Editing a minibinder against a prophage exonuclease

The surface this binder covers on its target, a prophage exonuclease, is a stretch of largely nonpolar strands bordered by acidic side chains, loops and helices. The binder has 63 residues and lays its first helix across those strands. All structures and binding outcomes here are predictions from a model, and none has been measured in an assay.

Target sequence: MNHLMIDLETMGNKPAAPIVAIGAVFFDPKSGELGAEFYVAVNLASAMDQGATPDGDTILWWLKQSAEARAAICTDDTKNIAEALSELRSFISRNSDKPRYLKVWGNGANFDNVILRSAYERAGQTCPWQFWNDSDVQHHGAARQTAWFRSKARYAI

Starting binder sequence: MPRRYIRRKLLQKLFLASPPPFPGEISPETYAEFRRQAEALGLSPSELQEVLEAAARERRENQ

In silico complex, binder last:
């Protein structure tokens, strides 16, 4: 498989936001089949020690979330950010059929993919995919919806 | 379970990456595809329903 969906949980909404959890799953966008899955919880202090900066509004947003959502970022079973990023890179390497053509999907790619790439840079590690392989679920969904709607424009709503 | 929350977020993104043709309608074939994805992520049918509702809300907001 050469498509990876990512989910970041973060303490901010800017590129320097600290990552507190990383989820990823390989998928085939044609069949919908899922492949290898990755999960790591990240020690918040380790991300901040490397220069990640939380946003106060995001902290307050978390305080307003459900108990389940808050528990997802409050686990004691964490790795430091450098270990987490190294493990994600290894996971991608082991599971990518054509690594040079890997598409990494985020929601919005200006959020997930940018934050993750910024975290690799702060850690002094190579990001395991090229920025021209970023995919955005919102861009793909919106573009497909618009193209579908245009082709069906004579179509009653 | 921290991992279950993340798996639900991943499933929501998978839905938004390949949305059905009609907002608010899910064919039996499309539902079966997401059912298989939910099972592969260890998610229950009720968790799938919550994810589909959340994804439908986000899709409407992006129209």
């Amino acid at each position: 498989m050469n498509h990876l969906m990512i989910d970041l949980e973060t303490m901010g909404n800017k590129p320097a936001a600290p990552i507190v959890a990383i989820g990823a799953v390989f998928f085939d966008p044609k069949s919908g089949e899922l492949g290898a899955e990755f999960y790591v919880a990240v020690n918040l202090a380790s991300a901040m020690d490397q220069g990640a900066t939380p946003d106060g509004d995001t902290i307050l947003w978390w305080l307003k979330q459900s108990a389940e959502a808050r528990a997802a970022i409050c686990t004691d079973d964490t790795k430091n950010i450098a270990e987490a990023l190294s493990e994600l890179r290894s996971f991608i390497s082991r599971n990518s059929d054509k690594p040079r053509y890997l598409k990494v999907w985020g929601n919005g790619a200006n959020f997930d993919n940018v934050i993750l790439r910024s975290a690799y840079e702060r850690a002094g590690q190579t990001c395991p995919w090229q920025f021209w392989n970023d995919s955005d679920v919102q861009h793909h969904g919106a573009a497909r919806q618009t193209a579908w709607f245009r082709s069906k424009a004579r179509y009653a709503i | 379970m921290p991992r279950r929350y993340i798996r639900r977020k991943l499933l929501q993104k998978l839905f938004l990456a390949s949305p059905p043709p009609f907002p608010g309608e899910i064919s039996p074939e499309t539902y079966a595809e997401f059912r298989r994805q939910a099972e592969a992520l260890g998610l229950s049918p009720s968790e799938l329903q919550e994810v589909l509702e959340a994804a439908a809300r986000e899709r409407r907001e992006n129209q």

Each trial edits the running best, initially the starting binder, and is compared with it.

Trial 1. The edits are P2V and L14M. Binder Pro2 rests on target Ala72, while Leu14 sits against the target's Met5, Phe27 and Leu34. Predicted affinity is much lower. Both new side chains keep the same partners, so the contacts do not explain the drop.

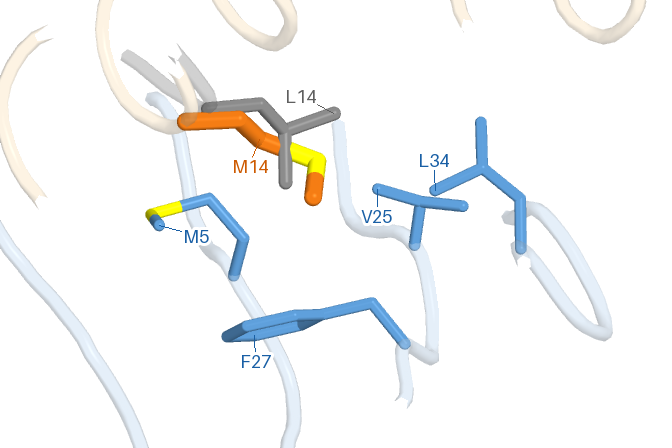
L14M beside target Met5, Phe27 and Leu34, with the old side chain gray, the new one orange and target residues blue. Only one of the repeated predictions is pictured each time, with dashes for its possible hydrogen bonds; the discussion ignores those that don't recur across predictions.

Trial 2. I6H, L10Y and P23A come together. In the first helix, Ile6 touches target Glu9 and Tyr39, and Leu10 nestles among target Met5 to Asp7 and Gly23 to Val25. Binder loop residue Pro23 has no steady partner. The variant underperforms badly in silico and cannot be placed with confidence. Tyrosine may not fit the space leucine fills, though the other edits could contribute.

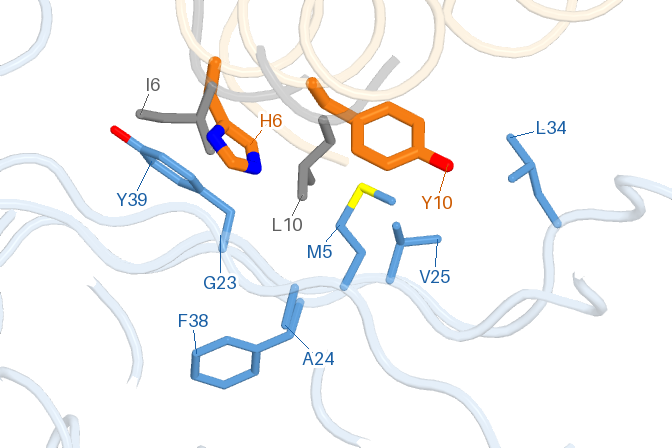
L10Y and I6H near target Met5, Gly23, Val25 and Tyr39.

Trial 3. L41E changes a second-helix leucine that leans on target Leu34, and E58D shortens a third-helix glutamate that hydrogen-bonds to target Asn107. The result is far inferior by the score, with no dependable pose. A charge beside Leu34 could be costly, and aspartate may fall short of Asn107.

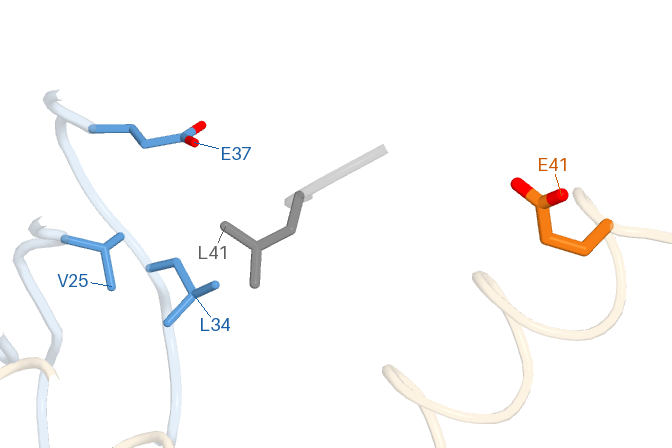
L41E, overlaid on the earlier pose, near target Val25, Leu34 and Glu37.

Trial 4. Y5F removes the hydroxyl from a ring lying against target Glu9, Ala69 and Ala72. S18L replaces a loop serine hydrogen-bonded to target Arg144. Predicted affinity falls sharply. Phe5 keeps its neighbours, but Leu18 finds no lasting contact, and binder Lys9 loses its salt bridge to target Glu9. Giving up polar contacts with nothing in exchange is a plausible cause.

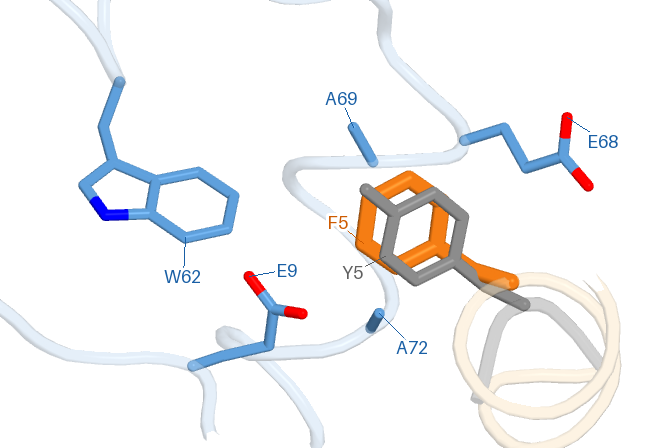
Y5F among target Glu9, Ala69 and Ala72.

Trial 5. R8Q and L16E alter the first helix, where Arg8 pairs with target Glu68 and Leu16 covers target Val137. This pair underperforms by a wide margin in silico. Gln8 has no steady partner and Glu16 only grazes Val137. As the binder shifts, its Ala17 leaves Val137 and its Glu58 leaves Asn107. Both edits probably spoil a chemical match, one between charges and the other between nonpolar surfaces.

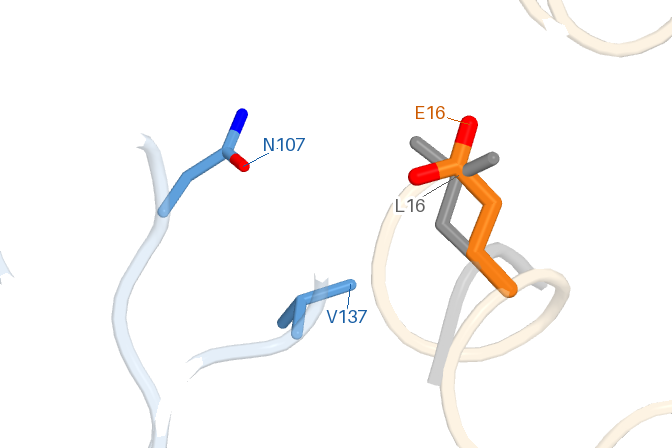
L16E beside target Val137 and Asn107.

Trial 6. K13Y is paired with L41Q. Lys13 forms salt bridges with target Asp7 and Asp112, hydrogen-bonds to the backbone of target Ile6, and lies along Met5 and Asn107. Leu41 rests on target Leu34. Predicted affinity is far lower, and the binder's position becomes uncertain. Tyrosine cannot balance the aspartates' charge, and glutamine likely suits Leu34 poorly.

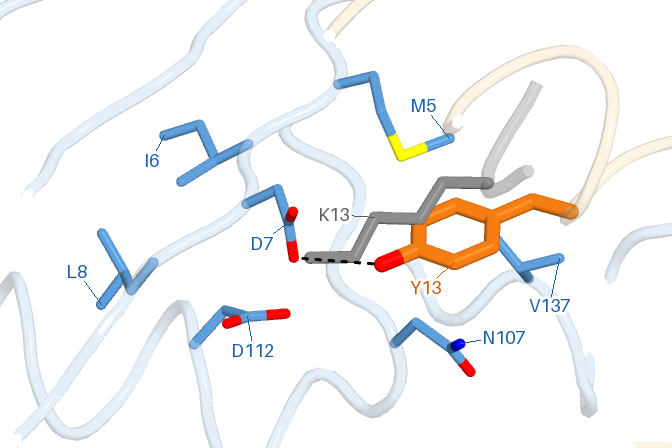
K13Y among target Ile6, Asp7, Asn107 and Asp112.

Trial 7. K13Y, A17Y and E58Y introduce three tyrosines. They replace the lysine held by the target's aspartates, a small alanine against target Trp105 and Val137, and the glutamate bonded to target Asn107. By the score the variant is greatly inferior, and no reliable arrangement emerges. The lysine's loss, shared with trial 6, is a likely cause, although crowding by the rings may add to it.

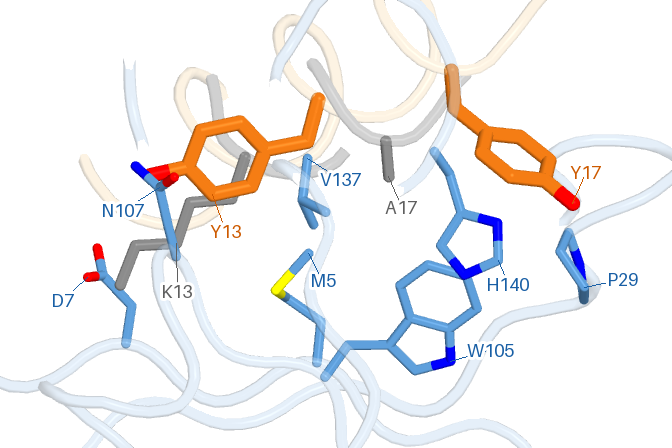
K13Y and A17Y near target Asp7, Trp105 and Val137.

Trial 8. The edits are L14M, P21Y and A40R. Leu14 occupies the target's Met5, Phe27 and Leu34 patch, loop residue Pro21 meets target Trp148, and second-helix Ala40 touches target Leu34. In silico the design underperforms heavily, without a trustworthy pose. L14M still allowed a pose in trial 1, so the larger side chains at 21 and 40 may be adding disruption.

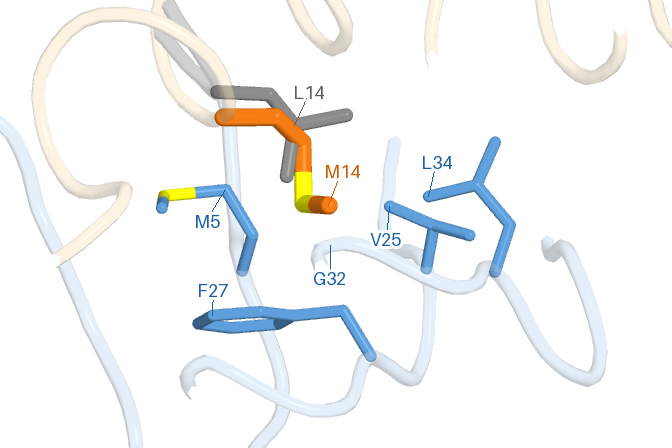
L14M near target Met5, Phe27, Gly32 and Leu34.

Trial 9. R3Q, L10E and S18A are combined. Arg3 pairs with target Glu37 and lies on Tyr39, Leu10 fills the hollow over the target's strands, and Ser18 bonds to target Arg144. Predicted affinity drops steeply, and the model cannot settle on a placement. Burying a carboxylate near target Asp7 is probably unfavourable, though the edit is not isolated.

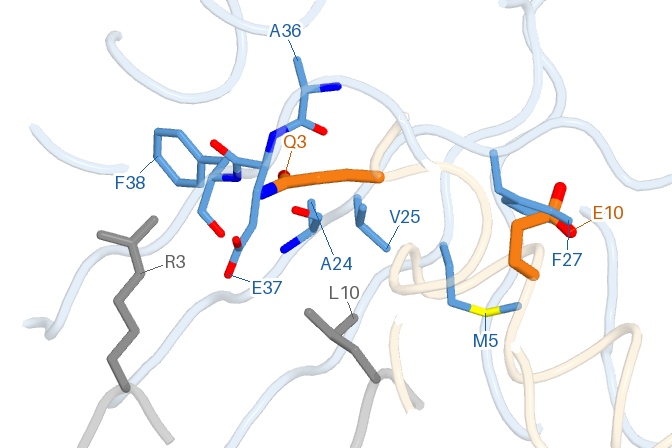
L10E and R3Q, overlaid on the earlier pose, near target Met5, Val25 and Glu37.

Trial 10. R3G removes the side chain that reaches target Glu37 and Tyr39, and L16A trims the one on target Val137. The outcome is much inferior by the score. Gly3 and Ala16 merely brush Tyr39 and Val137, respectively, and the salt bridge at position 3 is gone. The pose moves, with binder Lys9 losing target Asp7 and Glu9, and binder Arg7 no longer lying against Glu37. The longer side chains probably help seat the helix.

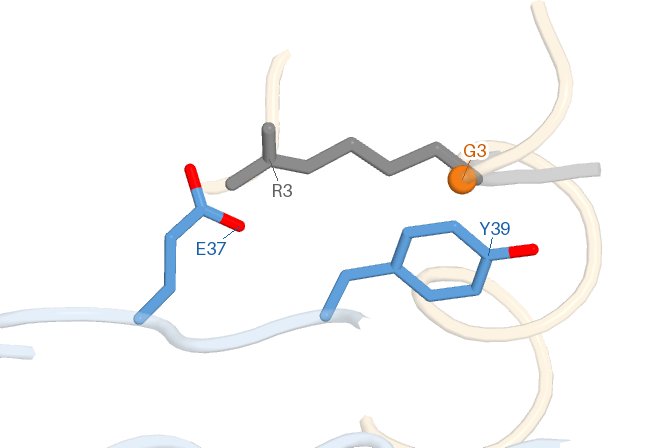
R3G beside target Glu37 and Tyr39.

Trial 11. L10A shrinks the leucine over the target's strands. F22Q and P23L alter the binder's loop, where Phe22 skims target Trp148 and Pro23 has no consistent contact. Predicted affinity is greatly reduced, and the pose is unresolved. Alanine would likely leave a cavity, while the other edits might reshape the loop.

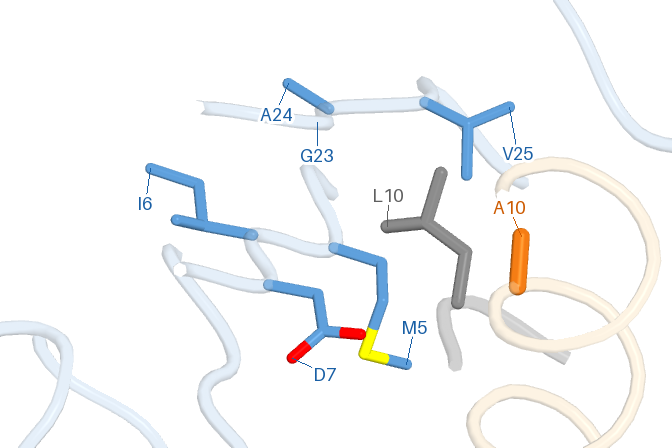
L10A over target Met5 to Asp7 and Gly23 to Val25.

Trial 12. The edits are R7N, S18Y and T30E. Arg7 forms a salt bridge with target Glu37, Ser18 bonds to target Arg144, and Thr30, in the second helix, has no steady partner. The variant outperforms the running best in silico, and all three edits carry forward. In a shifted pose, Tyr18 contacts target Phe27, Pro29, Trp105, His140 and Trp148, with a hydrogen bond to His140. Asn7 hydrogen-bonds to Glu37, and Glu30 touches target Arg150. Binder Ala17 also gains a backbone hydrogen bond to His140. A ring filling this aromatic recess, as leucine did not, is an appealing explanation, but the credit belongs to the set.

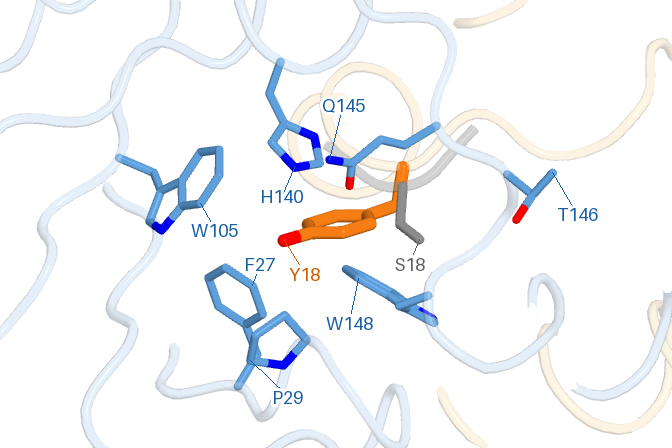
S18Y among target Phe27, Pro29, Trp105, His140 and Trp148.

Trial 13. L16Y enlarges the residue on target Val137. Q37H replaces a second-helix glutamine that bonds to the backbone of target Gly32 and touches Leu34 and Trp148. Predicted affinity is considerably lower. Tyr16 adds target Gln138, while His37 keeps Gly32 and Leu34 and swaps Trp148 for Phe149. Elsewhere, binder Pro2, Lys9 and Ala17 lose contacts with target Tyr39, Asp7 and His140, respectively. The rings may unseat the first helix, though the contacts hardly account for so large a loss.

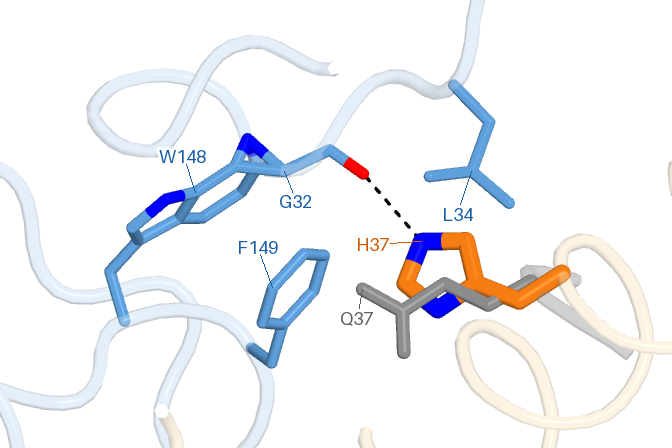
Q37H near target Gly32, Leu34, Trp148 and Phe149.

Trial 14. R3W and R8I replace the arginines paired with target Glu37 and Glu68, and L10W puts a large ring in the hollow over the strands. The design is far inferior by the score, and its placement is doubtful. Lost charge pairing and crowding at position 10 could each be responsible.

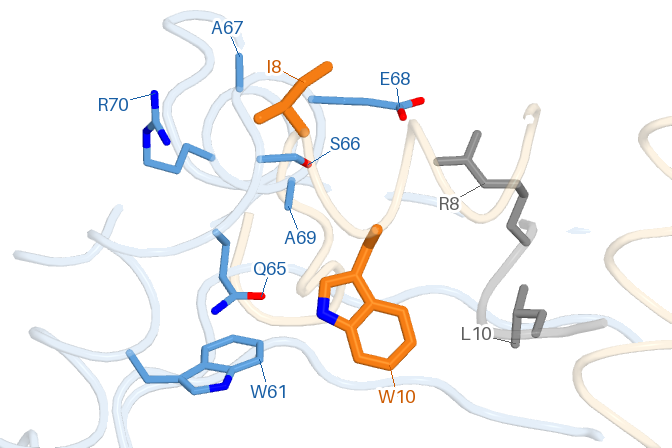
L10W and R8I, overlaid on the earlier pose, with target Trp61 and Gln65 to Arg70.

Trial 15. F15V changes a first-helix residue with no steady target contact. E33M changes a second-helix glutamate that touches target Phe149 and pairs with Arg150. Predicted affinity is higher, and this becomes the running best with both edits kept. Val15 stays off the interface, while Met33 lies against target Gly32 and Phe149. The binder shifts, so that its Tyr18 bonds to the backbone of target Pro29 and its Leu41 reaches target Glu37. Hydrogen bonds from binder Asn7 and Ala17 disappear. Methionine may suit Phe149 well enough to repay the lost salt bridge, although F15V could act indirectly.

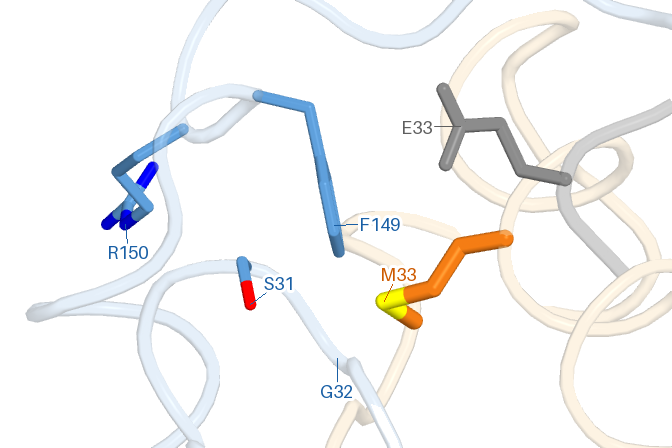
E33M near target Gly32, Phe149 and Arg150.

Trial 16. A17L enlarges the alanine against target Trp105 and Val137, and E25D shortens a loop residue that just reaches target Ala153. Predicted affinity is essentially unchanged, and the running best stays. Leu17 keeps Trp105 and trades Val137 for Phe27, binder Leu16 also leaves Val137, and Asp25 has no steady partner. Gains and losses in nonpolar contact appear to cancel.

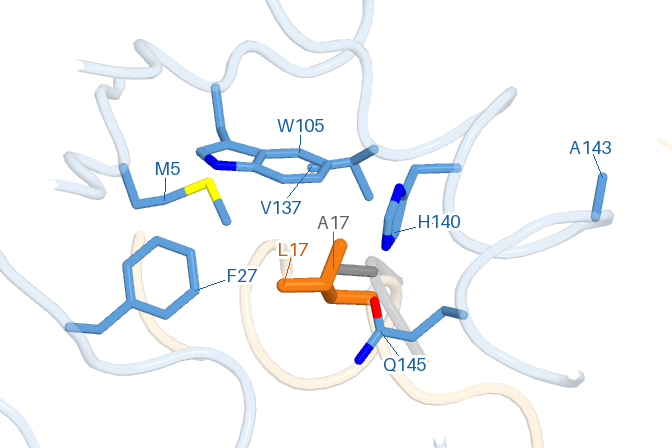
A17L among target Phe27, Trp105 and Val137.

Trial 17. K9Y replaces a lysine that lies along target Asp7 and pairs with Glu9, and E58Q neutralizes the partner of target Asn107. The variant underperforms in silico. Gln58 preserves the hydrogen bond, but Tyr9 makes only glancing contact with the acids. The pose shifts, breaking binder Arg8's salt bridge to target Glu68 and Tyr18's bond to Pro29. Removing positive charge from this acidic edge seems the likelier cause.

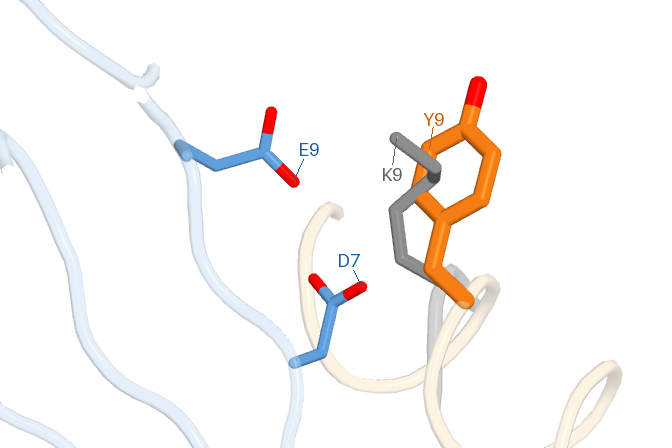
K9Y beside target Asp7 and Glu9.

The overall best comes from trial 15 and carries R7N, F15V, S18Y, T30E and E33M. It outperforms the starting binder in silico, and its interface is predicted with confidence.

Final binder sequence: MPRRYINRKLLQKLVLAYPPPFPGEISPEEYAMFRRQAEALGLSPSELQEVLEAAARERRENQ

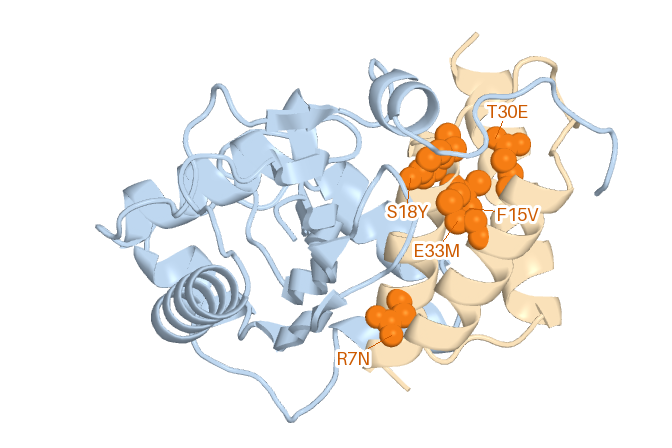
The final complex, with the target pale blue, the binder pale orange and side chains that differ from the start as orange spheres.

Every trial combines edits, so preferences at single positions are inferences. The predictions favor a first helix with leucines at binder positions 10 and 14 over the target's strands, supported by Ile6 and by Leu16 on target Val137. They favor positive charge toward the target's acids: Lys13 for Asp7 and Asp112, Lys9 for Glu9, Arg3 for Glu37 and Arg8 for Glu68. Position 7 can do without it, and position 17 accepts alanine or leucine.

Further along, they favor binder Tyr18 against target Pro29, Ala143 and Phe149, with Met33 also on Phe149. Binder Gln37 and Glu58 supply hydrogen bonds to target Gly32 and Asn107, while Ala40 and Leu41 cover target Leu34. The changes to avoid, by these predictions, are shrinking, enlarging or charging position 10, replacing the interface lysines with aromatic rings, and putting polar side chains at 16 or 41.